Side chains at the interface of a minibinder and an RNA phosphodiesterase

A phenylalanine stands out among the arginines and lysines of this binding site, an oily ring on a highly charged surface. The target is an archaeal RNA 2',3'-cyclic phosphodiesterase, and its partner is an 87-residue minibinder.

Target sequence: MRAFISLDLPAEIIKEIKKIQNALPKFVGKKTESENLHLTLKFLGEVSEEKIEQIRENLKKIKLSPRDDSSKDIQGGHENLQAGDTAVPSGEPQKFQVSIDSIGVFSKKVIRIVWLHLTNCDALQREIDEKLSDLFGKEQRFMGHLTIARVKNIKNSPRDDSSKDDTAVPSGEPKKEFLEKLKKIKIPKINFMVENFKLKSSTFKSEGPVYEDIEIYNLK

Starting binder: MEPLIERDGDNILVYAGDPKKALKAAIEALKEVGHVVVAGDEKKYEELKEIVKELEEKGIKLSVGDLFPYYEGEEMRVEVIIELEEE

Structure prediction before any mutation:
């Protein structure tokens, strides 16, 4: 089965994202359907049922402690936090807040994905990579993002301005115009609590991709 | 199998068939226009990671986007956008 690990969005956040999607400049492609709006934390690909059971068992072990030992190597400035370790609850992964703070593309030269940036996802993704490191390679270029559109191309139809004034000059740089319009989209302050992550399967049906929950991992 | 090469303006897309041939085509696209999209079926996910690693090991300075899966019709594909860094 095809499997991946993801964050789903609260319904009220999906409504805000739909407003952003409706403000996108014209493009040839597909806006992400509301039921498919998610952050992919890790793509697992085709996995056997036996491997799924190993993945499930390892994901149950995830900890989102602020007292992660690796933080000493990364930050280097808060050694006194070790003395307070007994004050921090151990063993239970914590809920955390994320923000949607910007809209962008991966490449201004090759526009294939329009994304919203999600903050604070790195710690959970790092833990998933660690707990699955015996089964899968780690993600080296993770950025928390929500795909809101897939772009096939951005064509300047030579006369797609037929609804405009006939004296109007067609845009000569459709990518530049797309990016300029994209930058002008106001991203409202969108914050939400991440309360779980999910192991999901992906199949393709006649109406498109179908995602099913294999297991839900609640945060405390 | 020969990779399929698509052009749309200055964009070059390489559908990875044989990984070595896809790597050669990606290098040629990088030399020609400074960027390329490399794609393959879902079973190529780890091979695409390896192609990126091989390009980096050749000393080519790259800006590399995430590998991401998507459906193209009924087929799941995995793609990556690769650009030469401007130095």
């Amino acid at each position: 089965m095809r499997a991946f690990i993801s964050l789903d969005l609260p319904a009220e956040i999906i409504k805000e994202i739909k407003k952003i999607q409706n403000a996108l400049p014209k493009f040839v492609g597909k806006k992400t359907e509301s039921e498919n709006l998610h952050l992919t934390l890790k793509f697992l690909g085709e996995v056997s049922e036996e491997k799924i059971e190993q993945i499930r068992e390892n994901l149950k072990k995830i900890k989102l402690s602020p007292r992660d030992d690796s933080s000493k190597d990364i930050q280097g400035g808060h050694e006194n936090l070790q003395a307070g370790d007994t004050a921090v609850p151990s063993g239970e992964p914590q809920k955390f807040q994320v923000s949607i703070d910007s809209i962008g593309v991966f490449s201004k030269k090759v526009i294939r994905i329009v994304w919203l940036h999600l903050t604070n996802c790195d710690a959970l993704q790092r833990e998933i990579d660690e707990k699955l490191s015996d089964l899968f390679g780690k993600e080296q270029r993770f950025m928390g993002h929500l795909t809101i559109a897939r772009v096939k191309n951005i064509k300047n139809s030579p006369r797609d301005d037929s609804s405009k004034d006939d004296t109007a000059v067609p845009s000569g740089e459709p990518k530049k115009e797309f990016l300029e319009k994209l930058k002008k989209i106001k991203i409202p302050k969108i914050n939400f609590m991440v309360e779980n992550f999910k192991l999901k399967s992906s199949t393709f049906k006649s109406e498109g991709p179908v995602y099913e929950d294999i297991e839900i991992y609640n945060l405390k | 199998m020969e990779p399929l090469i698509e052009r749309d303006g200055d964009n070059i897309l390489v559908y990875a068939g044989d990984p070595k041939k896809a790597l050669k085509a990606a290098i040629e696209a990088l030399k020609e226009v400074g960027h390329v999209v490399v794609a393959g079926d879902e079973k190529k996910y780890e091979e695409l990671k390896e192609i990126v690693k091989e390009l980096e090991e050749k000393g080519i300075k790259l800006s590399v986007g995430d590998l991401f899966p998507y459906y193209e019709g009924e087929e799941m594909r995995v793609e990556v956008i690769i650009e030469l860094e401007e130095e």

All structures and binding effects here are computed, and only experiments could confirm them. Each design is made from the best one so far, called the parent.

1. H35Q alters a binder strand residue lying against target K109 and V110, and Y45M replaces a helix tyrosine resting on that phenylalanine, F43. In silico, the pair should lower affinity sharply. No reliable pose emerges. Both changes trade a ring for a flexible chain, which may loosen the packing, but their effects cannot be separated.

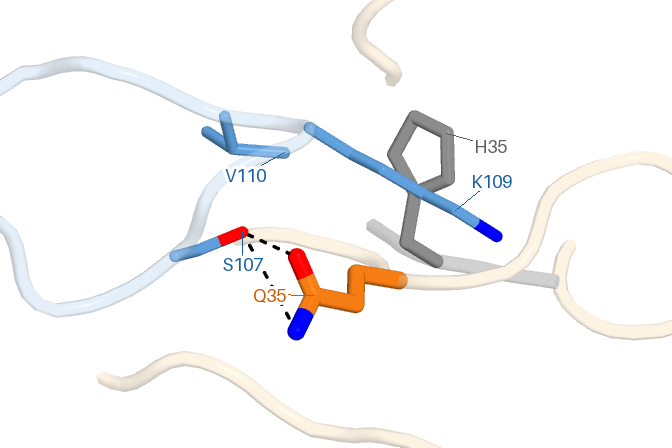
H35Q is shown with the old side chain in gray, the new one in orange, and target S107, K109 and V110 in blue. The close-ups each come from a single predicted structure, whose polar contacts are dashed; the description keeps to bonds found in a majority of the models.

2. E83H replaces a glutamate on the binder's last strand that hydrogen-bonds to target S107. Predicted binding deteriorates greatly. The model cannot place this binder with confidence. Histidine, shorter and mostly neutral, is probably a poor substitute for the carboxylate as a partner for the serine.

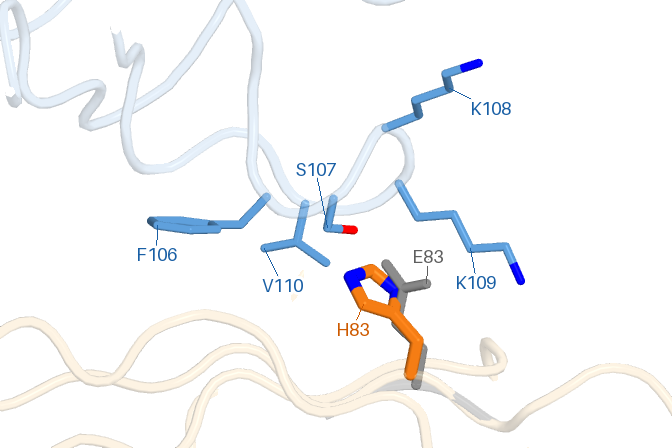
E83H is laid onto the parent's pose, near target S107, K108 and K109.

3. Y71K removes a strand tyrosine that hydrogen-bonds to target S202 and leans on F204 and P209. The binder ends up with weaker predicted binding. Its pose is uncertain, but lysine presumably cannot supply the broad, flat face that suits phenylalanine and proline rings.

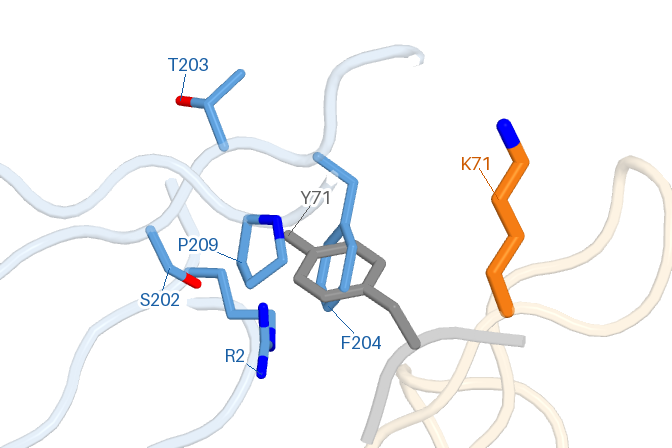
Y71K appears with target S202, F204 and P209.

4. E56Q, P69I and I81V come together. In the parent, helix residue E56 pairs with target R141, loop residue P69 touches F43, and strand residue I81 nestles among S107, V110 and R112. The calculation places this design far below the parent, with no dependable pose. A lost charge, a looser loop or a smaller hydrophobic side chain could each be responsible.

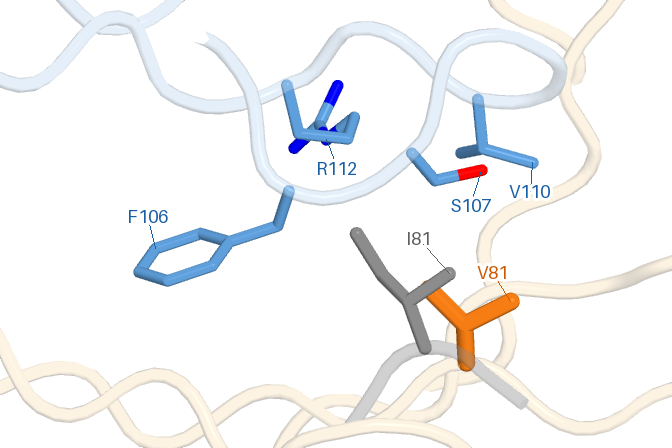
I81V is seen among target S107, V110 and R112.

5. Y71K returns with E74D, which shortens a loop glutamate that, like Y71, rests on target F204. In silico, the combination should reduce affinity. The new contacts cannot be read reliably. The loss resembles that from Y71K alone, so E74D shows neither a rescue nor a clear extra cost.

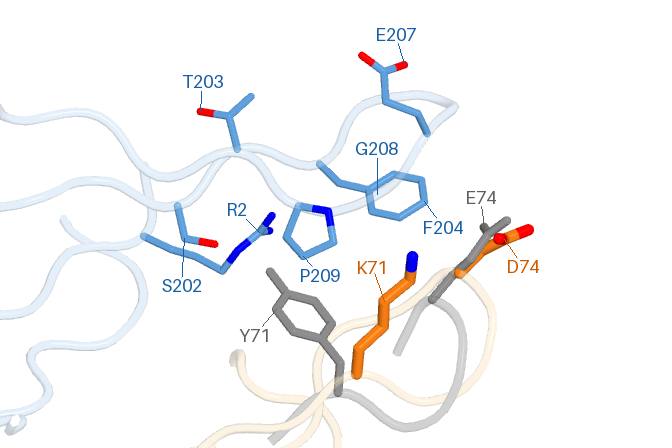
Y71K and E74D are drawn beside target S202, F204 and P209.

6. D8N, E42R and E79D alter three binder acids. D8, on the first strand, only grazes target K155, while loop residue E42 forms a salt bridge with R2 and strand residue E79 forms one with R112. Modelled binding deteriorates severely, and the pose is unresolved. An arginine facing R2 could be repelled, and aspartate may fall short of R112, though neither effect is isolated.

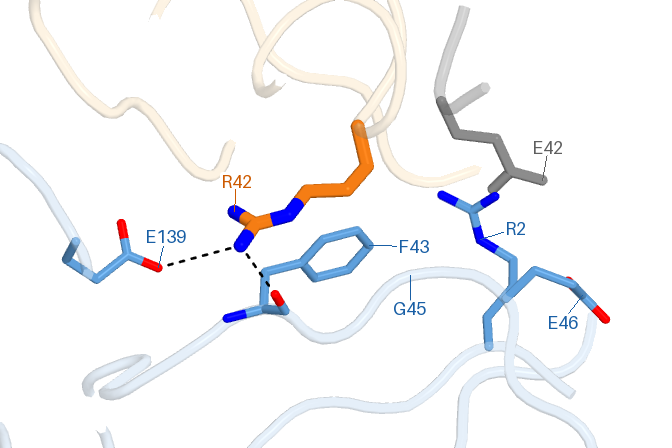
E42R is shown with target R2, F43 and E46.

7. F68E puts an acid in place of a loop phenylalanine that contacts target F106, I113 and R150. The binder ends up with far stronger predicted binding, and this design becomes the parent. E68 still lies against F106 and I113 and adds a hydrogen bond to target H145, while binder V37 and E79 gain packing with R112. Glutamate likely suits this spot because its carbon stem can meet the hydrophobic residues while its tip reaches a polar partner.

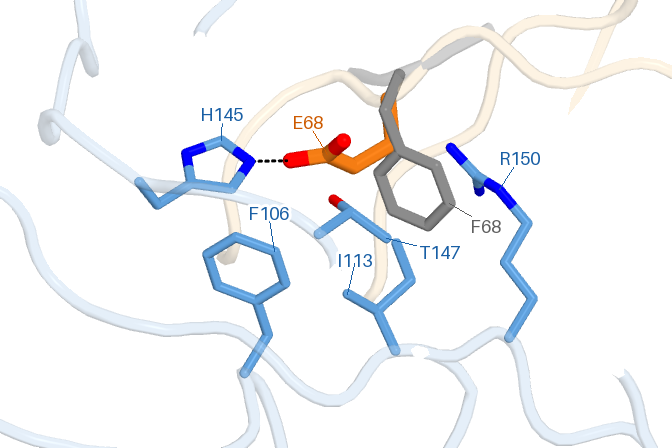
F68E appears amid target F106, I113, H145, T147 and R150.

8. M76R replaces a methionine on the last strand that lies along target R2. The computed ranking puts it far below the parent. No trustworthy pose is available, but a neutral side chain can pack beside arginine where a second positive charge would probably be repelled.

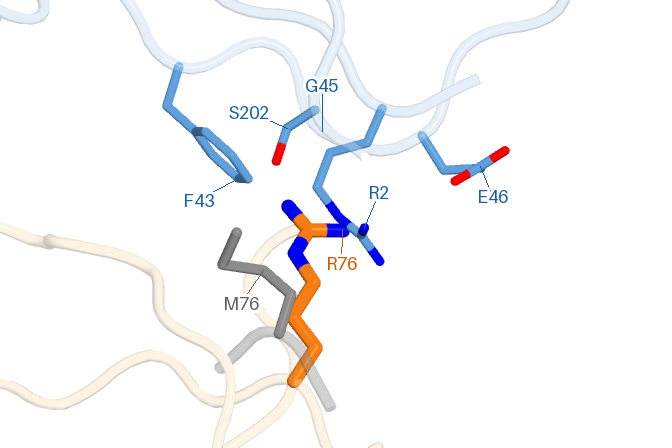
M76R is overlaid on the parent's pose, with target R2 and F43.

9. E79V removes the strand glutamate that both touches target R112 and pairs with its charge. In silico, affinity should fall steeply. Although the pose is uncertain, valine cannot form that salt bridge. Both charge and reach may matter here, which would also fit the design containing E79D.

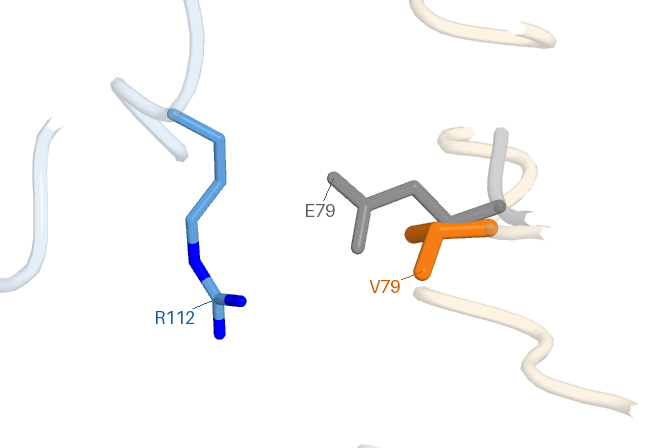
E79V is drawn with target R112.

10. H35Y, E42K and Y70V alter separate patches. Binder H35 lies on target K109 and V110, and strand residue Y70 on R150. Binder E42 pairs with R2, touches F43 and hydrogen-bonds to the backbone of E46, close to that residue's negative charge. Predicted binding deteriorates greatly, leaving no credible pose. A positive charge facing R2 is again a suspect, but so are the larger ring at 35 and the missing ring at 70.

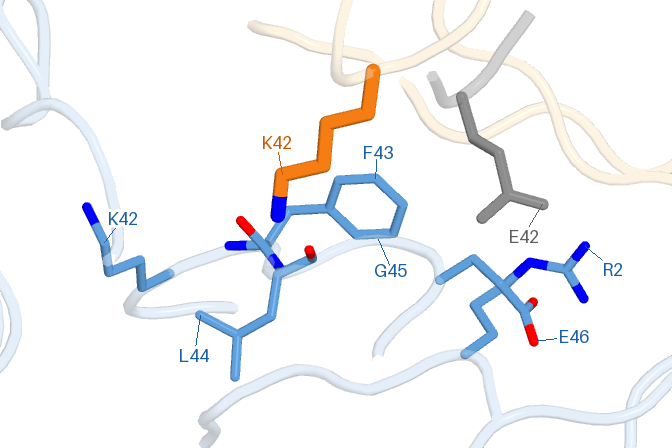
E42K is laid onto the parent's pose, beside target R2, F43 and E46.

11. H35F changes the histidine against target K109 and V110, and E74D shortens the glutamate against F204. The binder ends up with much weaker predicted binding and no settled placement. Since E74D adds no clear cost in design 5, the loss of histidine's compact, polar ring may matter more, although position 35 is never changed alone.

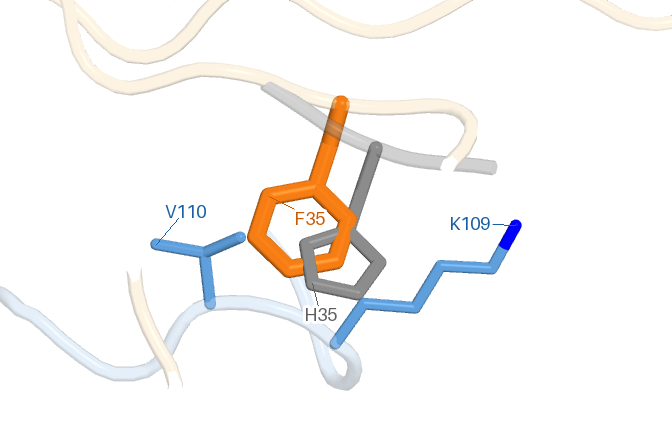
H35F is seen next to target K109 and V110.

12. K49Q neutralizes a helix lysine that pairs with target E139 and hydrogen-bonds to the G137 backbone, near the like charge of target K42. Y70D replaces the ring lying on target R150. The calculation ranks the pair far below the parent, and the new contacts are unknown. Either the lost salt bridge or the lost ring could explain this, and offering R150 an acid evidently does not compensate.

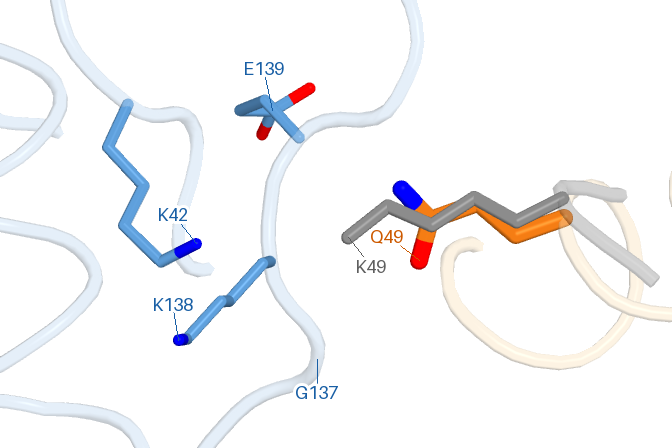
K49Q is shown with target K42, G137 and E139.

13. L13T and G65A alter strand residues at the fringe of contact: L13 brushes target R112, and G65 brushes F106 and R141. In silico, they should raise affinity, and both are carried forward. T13 remains marginal, whereas A65 now rests on F106. Binder D66 gains a salt bridge with R141 and L67 settles against F106 and R112, while V37 loses its packing with R112, and E42 and Y45 lose theirs with F43. The added methyl group may help reseat the strand, but T13 could contribute too.

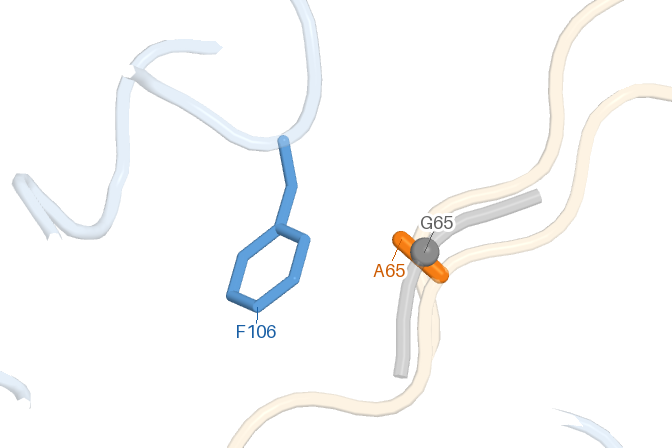
G65A appears beside target F106.

14. E42D, K49H and V80L come together. Binder E42 pairs with target R2 but sits near the like charge of E46, K49 now only skims G137, and strand residue V80 has no lasting target contact. Predicted binding improves, and this design becomes the parent. D42 keeps the R2 salt bridge, touches F43 and is no longer close to E46. H49 hydrogen-bonds to target R141, and L80 stays off the interface. Reduced repulsion and the new hydrogen bond plausibly outweigh binder D66's new proximity to target E139, though no single change can take the credit.

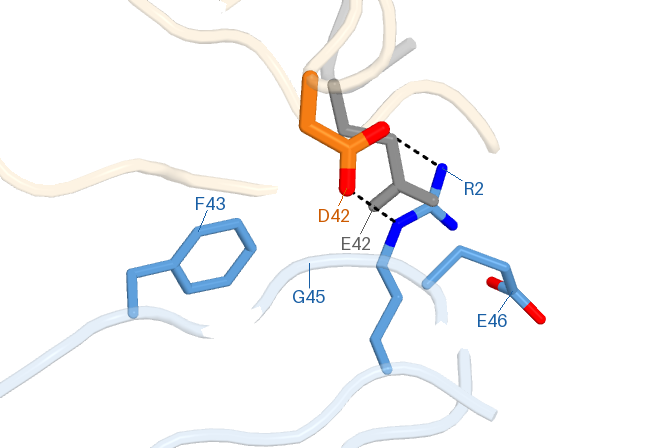
E42D is drawn among target R2, F43, G45 and E46.

15. E86D shortens a loop glutamate near the binder's C-terminus that pairs with target K109. The binder is predicted to bind about as well as before, so the parent stays. D86 makes no persistent target contact, suggesting that this peripheral salt bridge contributes little.

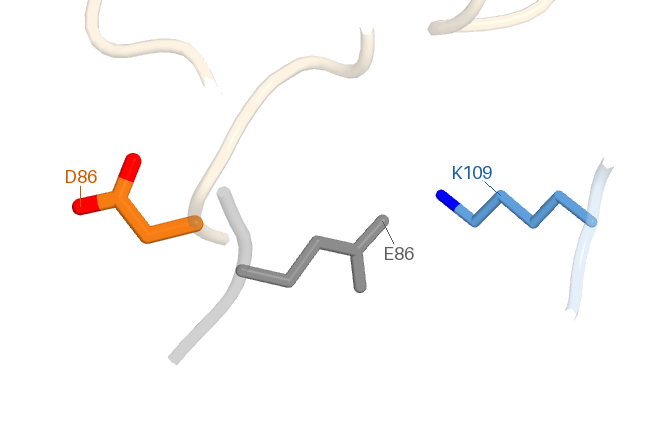
E86D is shown with target K109.

The best overall is design 14, which carries L13T, E42D, K49H, G65A, F68E and V80L. It has a confidently modelled interface and is predicted to bind far better than the start.

Final binder: MEPLIERDGDNITVYAGDPKKALKAAIEALKEVGHVVVAGDDKKYEELHEIVKELEEKGIKLSVADLEPYYEGEEMRVELIIELEEE

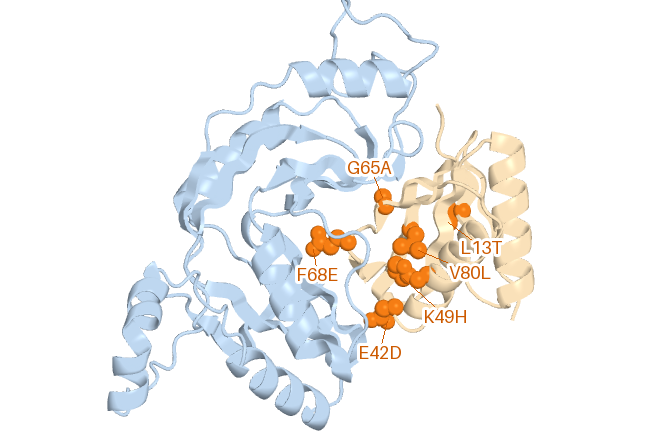
The whole final complex shows the target in pale blue and the binder in pale orange, with side chains that differ from the start as orange spheres.

The predictions favor a binder that meets this target's arginines with well-placed acids: D41 and D42 at R2, D66 at R141, and E79 at R112. The clearest gain comes from glutamate at binder position 68. In the final model it hydrogen-bonds to target H38, T40 and T147 rather than H145, while neighboring L67 covers F106 and I113.

They also favor keeping glutamate at 83 for target S107, tyrosine at 71 for S202, F204 and P209, and neutral methionine at 76 for R2 and F43. Support for binder H35, D42, H49, A65, P69, Y70 and I81 is less direct, because those positions change only in combinations.

The changes to avoid, on these predictions, are those that put positive charge near target R2, strip the ring from binder position 71, or remove the acid at 79 or 83. Side-chain length needs judging site by site, since swapping glutamate for aspartate accompanies a predicted gain at 42, a large loss at 79 and little difference at 86.